The surface that the binder covers lies toward the C-terminal end of a bacterial response regulatory domain-containing protein, where stretches of loop join two helices and a short strand. The binder is a 119-residue nanobody, numbered sequentially along its chain. All structures and binding outcomes here come from a prediction model, and none is measured in an assay.

Target sequence: MDTCSMPNPILVNDDEPAILKLMARILSKNGHAVDTASNGEEGIKKIEANDYSLILTDIKMPGISGHQVFEHLRNKAKKATPVIGMSGTPWLLDQNNFDAVLQKPSSLKEMLHLIRQFTEK

Starting binder sequence: QVQLVESGGGLVQAGGTLKLSCAASGSDFSRLKLAWYRQAPGKQRELVASISFVGWIQYADSVKGRFTISKDNAENTLYLRMNSLKPEDTAVYYCKANSGGGKEYSEYWGQGTQVTVSS

This is the structural model for those sequences.
């Protein structure tokens, strides 16, 4: 029973529905259980209700940003879940506390490699 | 429970070099996210450099090219090599560790080590 021995799912938090669907498909085909959130408010609610092995969050989202999702995870939910920030312009980021930053777009190989580093023991 | 002890601070002339060390104990060091912060008198504590447990490194713009963060998992020690020091680098430098890898989030801080750069 794969689900009985599998790590907790990966949460993908991005306000673009096409990106959520694409990433959920790619990660699922590569052996990951995936949950999605379409905005920062939904991301926060899911973080509070569930345990995840990794969070990928878009940094720039209308309303609650990926930075604010991260701050909530650490300071309110008190969870150490690793967080990868996703940005189309990572070179424009000021100081951040994400565990890594993934450029959008990135190669599938590059993305899966990074994710594996955070989800493997 | 993680305990952090910084060392290597001191007085140095502008242009000089120092190497800070942070000895960690009480947890699996290889699973920690580690960072150096600094606080100058009258200023907010600011990030200098961080290294995630997978080795992803970030630097503050003010220190890029001059400072190098590194760690030694065998010695449970975090390092900061500071080259080309400037008077504005004068501060108390703190080691920070965060638990990582999906467990409950905890932050740990060292007591700090003073770095003073004279003009």
């Amino acid at each position: 029973m794969d689900t009985c021995s599998m790590p907790n799912p990966i949460l993908v938090n991005d306000d673009e529905p096409a990106i959520l669907k694409l990433m959920a498909r790619i990660l699922s085909k590569n052996g990951h259980a995936v949950d999605t959130a379409s905005n920062g408010e939904e991301g926060i609610k899911k973080i509070e209700a569930n345990d995840y092995s990794l969070i990928l969050t878009d940094i720039k989202m209308p309303g609650i940003s990926g930075h604010q999702v991260f701050e909530h995870l650490r300071n309110k939910a008190k969870k150490a879940t690793p967080v990868i920030g996703m940005s189309g312009t990572p070179w424009l980021l000021d100081q951040n506390n994400f565990d890594a930053v993934l450029q959008k777009p990135s190669s599938l190989k590059e993305m899966l490699h990074l994710i594996r580093q955070f989800t493997e023991k | 429970q993680v305990q952090l002890v910084e060392s290597g601070g001191g007085l140095v002339q502008a242009g000089g070099t120092l190497k800070l060390s942070c000895a960690a104990s009480g947890s699996d060091f290889s699973r920690l996210k580690l960072a150096w912060y600094r606080q100058a008198p009258g200023k907010q504590r600011e990030l200098v450099a961080s290294i995630s447990f997978v080795g992803w490194i970030q630097y503050a713009d003010s220190v890029k090219g001059r400072f190098t963060i590194s760690k030694d998992n065998a010695e449970n020690t975090l390092y900061l090599r500071m080259n080309s020091l400037k008077p504005e680098d004068t501060a108390v430098y703190y080691c920070k560790a965060n638990s990582g890898g999906g467990k409950e989030y905890s932050e740990y801080w060292g007591q700090g080590t003073q770095v003073t750069v004279s003009s």

The model cannot place the starting binder on the target with confidence. Each candidate adds a pair of binder edits to the best design so far and is compared with it.

For Gly102Ser+Glu104Tyr, the model expects binding to fall. These CDR3 edits add a hydroxyl and exchange a negative charge for an aromatic ring. The binder has no reliable placement before or after, so contacts cannot explain the decline.

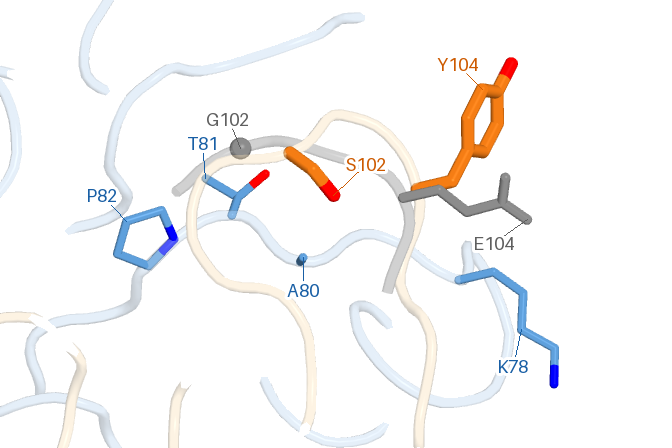
Gly102Ser+Glu104Tyr near target Lys78, Ala80, Thr81 and Pro82, with old side chains in gray, new ones in orange and target residues in blue. These views use one predicted model apiece and draw its polar contacts as dashes; the text goes by what most predictions agree on, which may be fewer bonds.

With Ser52Tyr+Tyr105Asn, the binder is predicted to underperform the starting design. CDR2 gains a bulky ring and CDR3 loses one, but the binding position remains uncertain and no contact accounts for the result.

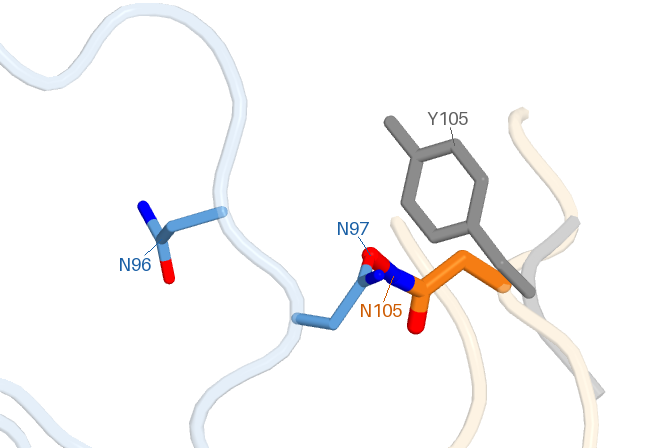
Tyr105Asn near target Asn96 and Asn97, with the old binder laid onto the new pose.

Predicted binding strength for Gly100Ile+Gly101Val is lower than for the starting design. Two branched side chains in place of glycines probably stiffen CDR3, although without a dependable pose their effect at the interface is unknown.

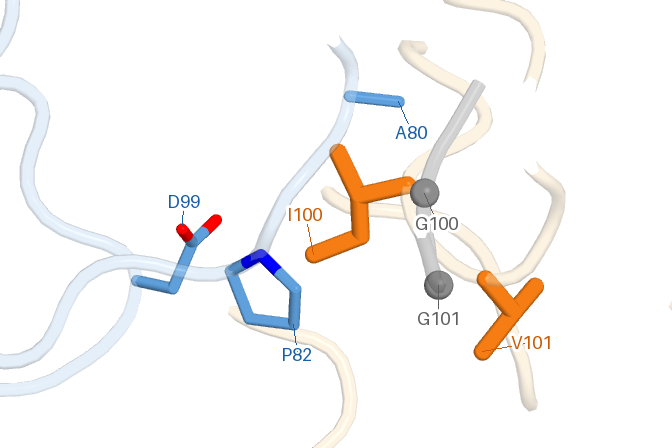
Gly100Ile+Gly101Val near target Ala80, Pro82 and Asp99.

The computed effect of Lys33Arg+Gly101Ser on affinity is detrimental. CDR1 keeps its positive charge in a larger group, and CDR3 gives up a glycine. The complex is still too uncertain to interpret.

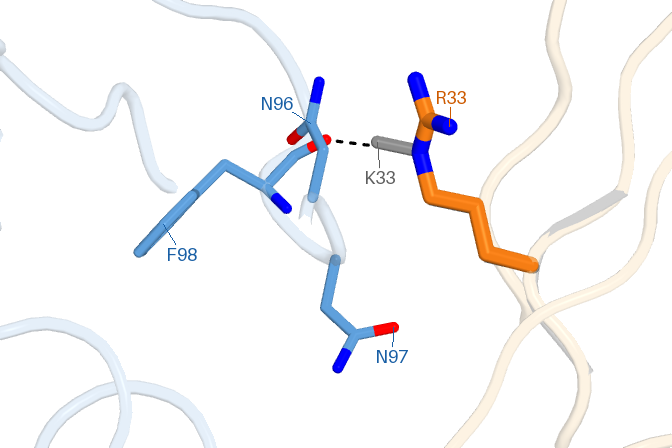
Lys33Arg near target Asn96, Asn97 and Phe98, with the old binder laid onto the new pose.

For Ser52Thr+Trp56Tyr, the model expects binding to rise. A confident pose appears, with both CDR2 residues at the interface. Thr52 rests against target Asp99 and hydrogen-bonds to its backbone. Tyr56 lies along target Asp99, Ala100 and Val101 and hydrogen-bonds to target Asn96. Both side chains combine a hydroxyl with nonpolar surface, which plausibly suits this junction of polar loop and hydrophobic strand. The pair is carried forward.

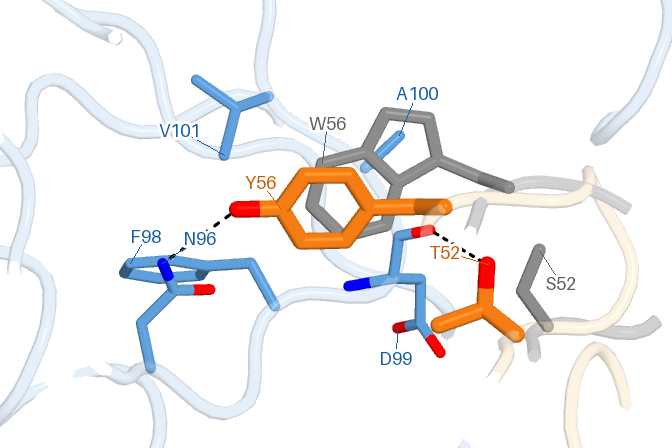
Ser52Thr+Trp56Tyr with target Asn96, Phe98, Asp99, Ala100 and Val101.

With Ser99Thr+Gly100Ile, the binder is predicted to outperform the best design so far. In CDR3, Thr99 only grazes target Ala80, as the serine did. Gly100 also just reached Ala80, whereas Ile100 settles against the ring of target Pro82. This nonpolar contact is a likely contributor, though the edits are not separated. The earlier decline with Ile100 came with a different partner edit and the original CDR2. Both edits are retained.

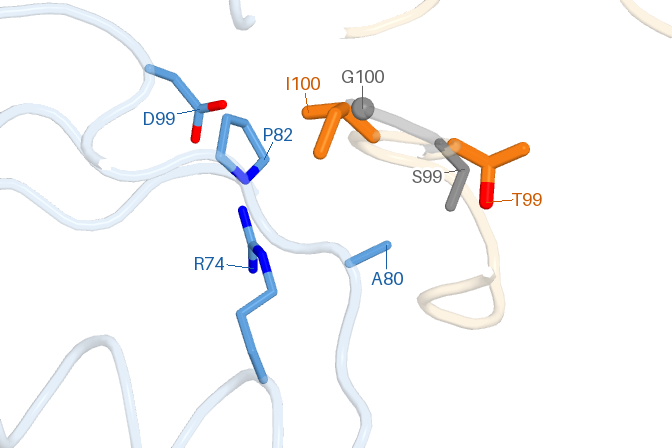
Ser99Thr+Gly100Ile with target Arg74, Ala80, Pro82 and Asp99.

Predicted binding strength for Phe53Trp+Ile100Ser is about level with the best design so far. In CDR2, Phe53 lies against Gln117 and Phe118 of a target helix, while Trp53 keeps only Phe118. Ser100 trades the Pro82 contact for a hydrogen bond to target Asp99. Gains and losses may cancel, suggesting that position 100 can use either nonpolar or polar neighbors. Neither edit is kept.

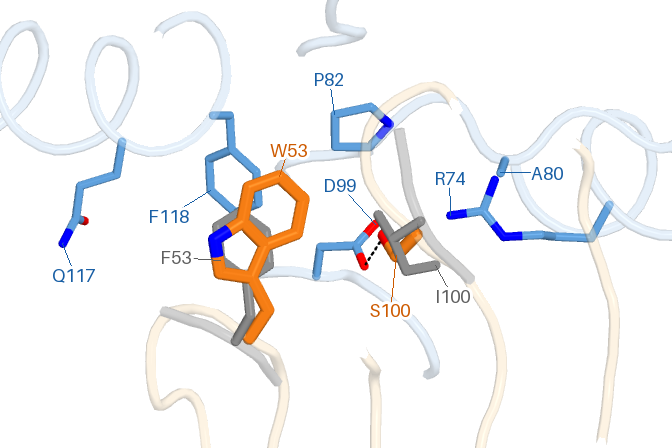
Phe53Trp+Ile100Ser with target Pro82, Asp99, Gln117 and Phe118.

The computed effect of Phe53Lys+Tyr105Trp on affinity is detrimental. Lys53 makes only glancing contact with target Gln117 and Phe118, where the phenyl ring sat closely. Trp105 meets target Arg74 and Ala80 as the tyrosine did, and binder Leu47 loses its contact with target Gln95. Reduced packing may contribute, as may a positive charge near the target's C-terminal Lys121. The pair is dropped.

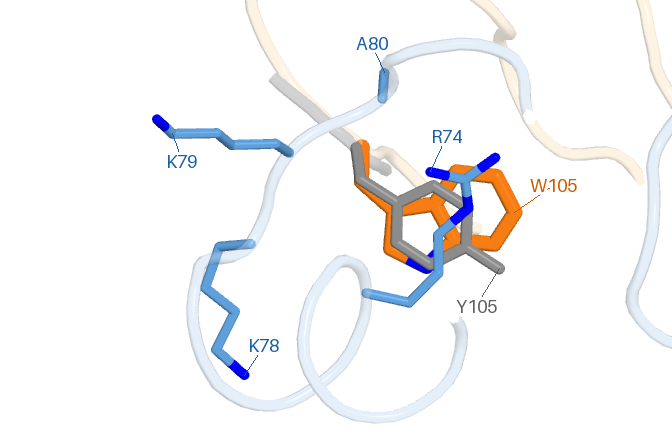
Tyr105Trp with target Arg74, Lys78, Lys79 and Ala80.

For Thr52Lys+Val54Leu, the model expects binding to fall sharply. The pose becomes unreliable, leaving no support for the bond from Thr52 to the target Asp99 backbone or the fit of Val54 against target Gln117 and Phe118. Lysine might seem a natural partner for Asp99, but both replacements are longer, and this part of CDR2 may lack room for them.

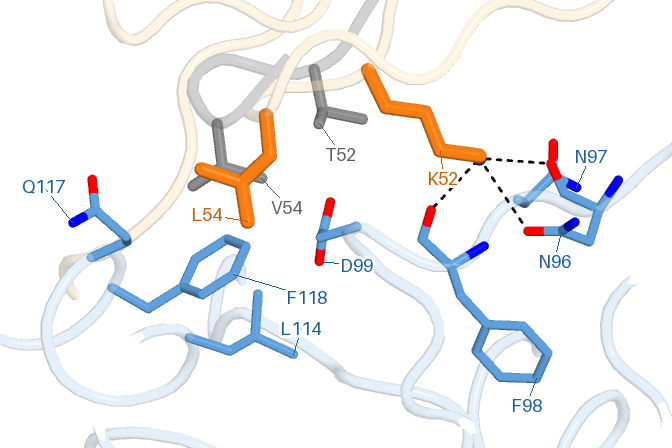
Thr52Lys+Val54Leu near target Asp99, Leu114, Gln117 and Phe118.

With Arg31Thr+Tyr56Ile, the binder is predicted to underperform the best design so far by a wide margin. It can no longer be placed confidently. Arg31 in CDR1 only brushes target Gln117, Phe118 and Glu120, whereas Tyr56 covers target Asp99 to Val101 and bonds to Asn96. Isoleucine offers neither a flat ring nor a hydroxyl, so this edit is the likelier cause, though it is not tested alone.

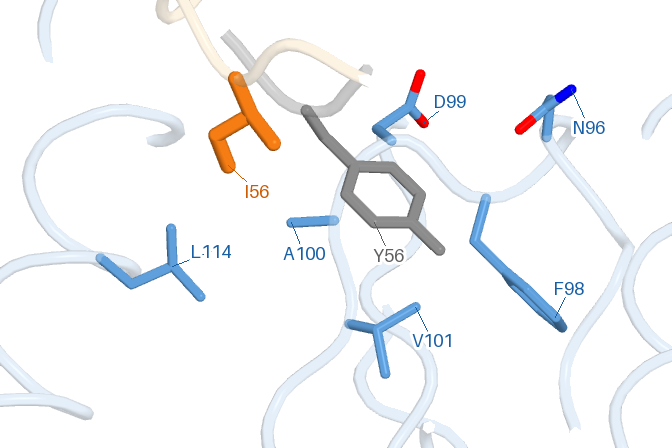
Tyr56Ile near target Asn96, Asp99, Ala100 and Val101.

Predicted binding strength for Phe53Asp+Gln58Leu is much higher than for the best design so far. The pose shifts. Position 53 gives up its ring contacts with target Gln117 and Phe118, and Asp53 forms a salt bridge with target Lys121. Also in CDR2, Gln58 had hydrogen-bonded to the side chain and backbone of target Asn96, while Leu58 makes a hydrophobic contact with target Val101.

The changes spread beyond the edited sites. Binder Lys33 gains a salt bridge with target Asp99 and a hydrogen bond to the Phe98 backbone, and framework Tyr37 bonds to target Asn97. Binder Leu47 leaves target Gln95, Thr52 loses its bond to the Asp99 backbone, and Tyr56 loses its bond to Asn96. The improvement probably reflects this whole rearrangement, with better charge pairing outweighing the lost contacts. Both edits are carried forward.

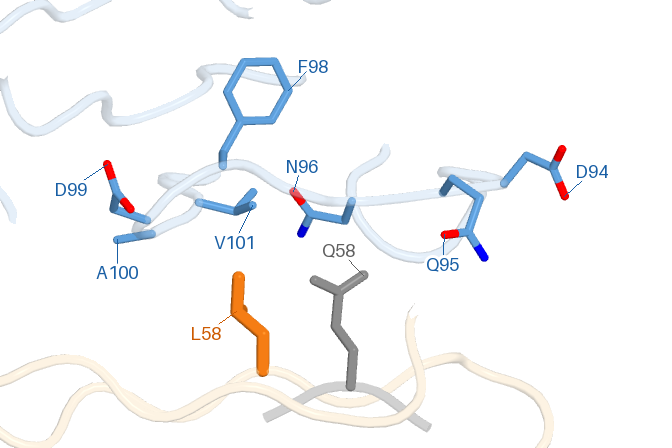
Gln58Leu with target Gln95, Asn96, Asp99, Ala100 and Val101.

The computed effect of Gly101Ala+Gly102Ser on affinity is strongly detrimental. Before the edits, Gly101 forms a backbone-to-backbone hydrogen bond with target Ala80, and Gly102 skims target Ala80 and Thr81. Afterward, no dependable pose remains. Even small side chains may obstruct this close approach or disfavor a backbone shape that glycine permits.

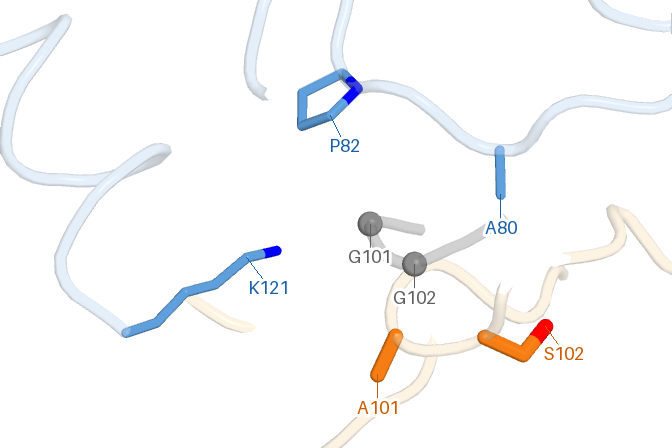
Gly101Ala+Gly102Ser near target Ala80, Pro82 and Lys121, with the variant laid onto the earlier design's pose.

For Thr52Ile+Tyr105Val, the model expects binding to fall steeply. Confidence in the pose is lost. Thr52 fits against target Asp99 and Phe118, and isoleucine brings more bulk and no hydroxyl beside that charge. Tyr105 spans target Arg74, Lys78, Lys79 and Ala80, with a backbone-to-backbone bond to Lys78. Valine could in principle keep that bond, but is probably too short to cover the same surface. Either edit could be responsible.

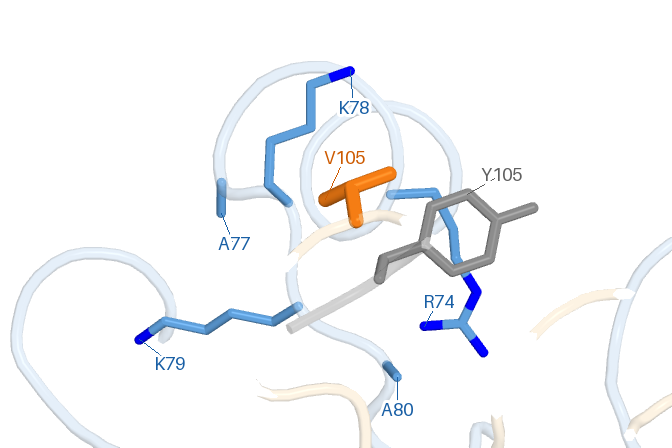
Tyr105Val near target Arg74, Lys78, Lys79 and Ala80, with the variant laid onto the earlier design's pose.

With Lys33Arg+Ile100Tyr, the binder is predicted to underperform the best design so far severely. Its placement again becomes uncertain. Lys33 pairs with target Asp99 and bonds to the backbones of Asn97 and Phe98, an arrangement that arginine's broader tip may not reproduce. Ile100 sits among target Pro82, Asp99 and Phe118, where a tyrosine ring could be too large.

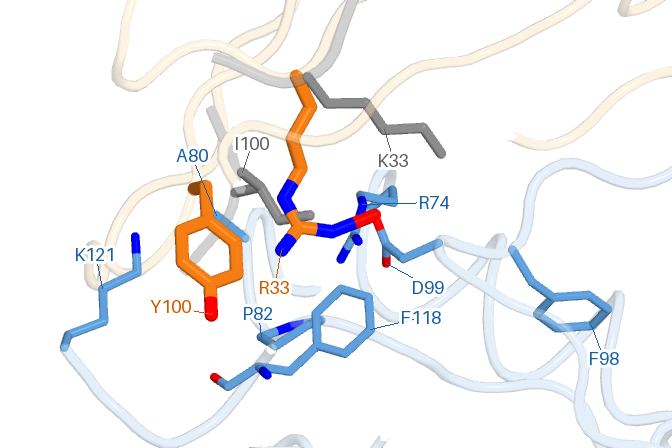
Lys33Arg+Ile100Tyr near target Pro82, Phe98, Asp99 and Phe118.

Predicted binding strength for Gly101Asp+Gly102Ser is far lower than for the best design so far. The binder adopts a different pose, in which the glycines' contacts with target Ala80 and Thr81 are gone. Ser102 makes a backbone hydrogen bond to target Gln95, but Asp101 lies near the like-charged target Glu71. Repulsion may add to the cost, although the similar decline with Ala101 points to loss of the glycines as the shared problem.

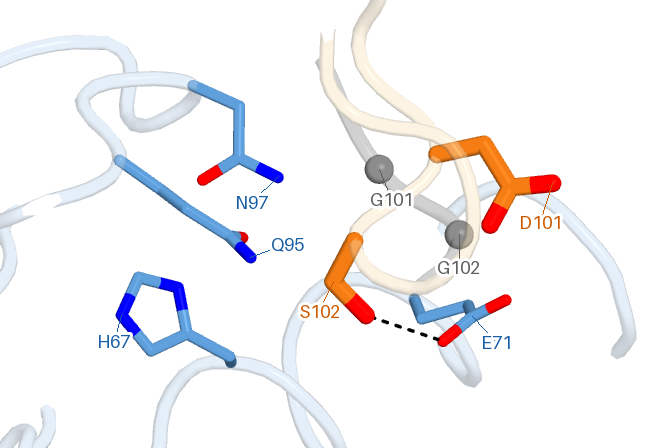
Gly101Asp+Gly102Ser near target His67, Glu71, Gln95 and Asn97, with the old binder laid onto the new pose.

The computed effect of Thr99Met+Glu104Tyr on affinity is strongly detrimental. No reliable pose survives, although Thr99 only grazes target Ala80 and Glu104 is just within reach of target Lys78 and Ala80. Such light contacts do not explain the loss. The larger residues might reshape CDR3, or the negative charge might matter near this basic target loop.

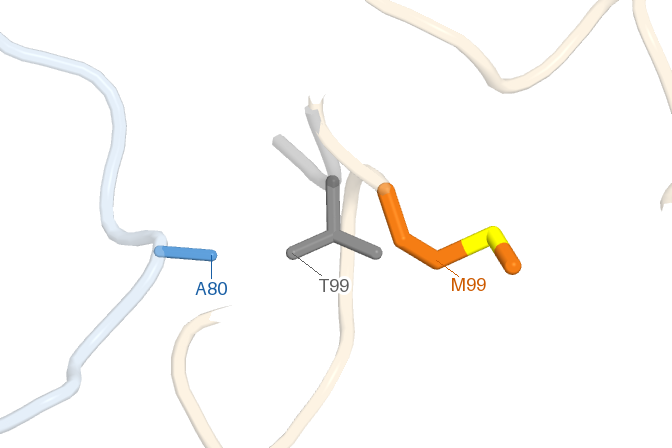
Thr99Met near target Ala80, with the variant laid onto the earlier design's pose.

The best design overall carries Ser52Thr+Phe53Asp+Trp56Tyr+Gln58Leu+Ser99Thr+Gly100Ile. It has a confidently modelled interface and is predicted to bind far better than the starting design.

Final binder sequence: QVQLVESGGGLVQAGGTLKLSCAASGSDFSRLKLAWYRQAPGKQRELVASITDVGYILYADSVKGRFTISKDNAENTLYLRMNSLKPEDTAVYYCKANTIGGKEYSEYWGQGTQVTVSS

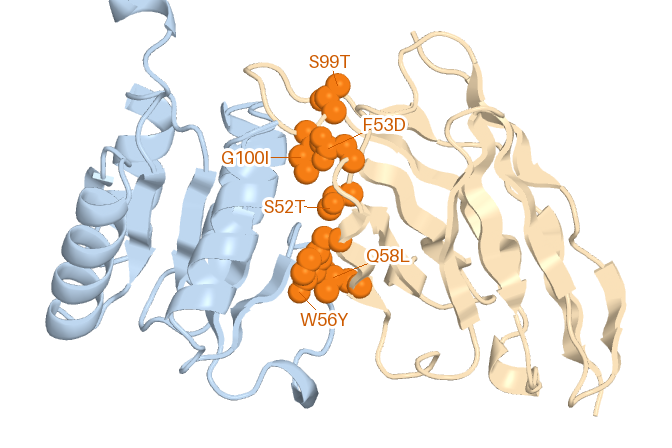
The whole final complex, with the target in pale blue, the binder in pale orange and side chains that differ from the start as orange spheres.

Against this target, the predictions favor complementary charges at two sites: a lysine at binder position 33 for target Asp99 and its neighboring backbone, and an aspartate at 53 for target Lys121. They favor compact side chains at 52 and 54, with threonine against target Asp99 and Phe118 and valine against Gln117, Phe118 and Lys121. Binder Tyr56 covers target Ala100 and Leu114 and bonds to the Val101 backbone, Leu58 supplies nonpolar contact with Val101, and framework Tyr37 bonds to target Asn97. In CDR3, the favored arrangement is a medium-sized hydrophobic residue at 100 against target Pro82 and Phe118, glycines at 101 and 102 beside target Ala80, and an aromatic ring at 105 along target Arg74 and Lys78 to Ala80.

The predictions disfavor replacing those glycines, enlarging positions 52 and 54, removing the rings at 56 and 105, and placing arginine at 33, lysine at 53, methionine at 99 or tyrosine at 100 or 104. Because every edit comes in a pair, these preferences are inferred from combinations, and no single residue's contribution is established.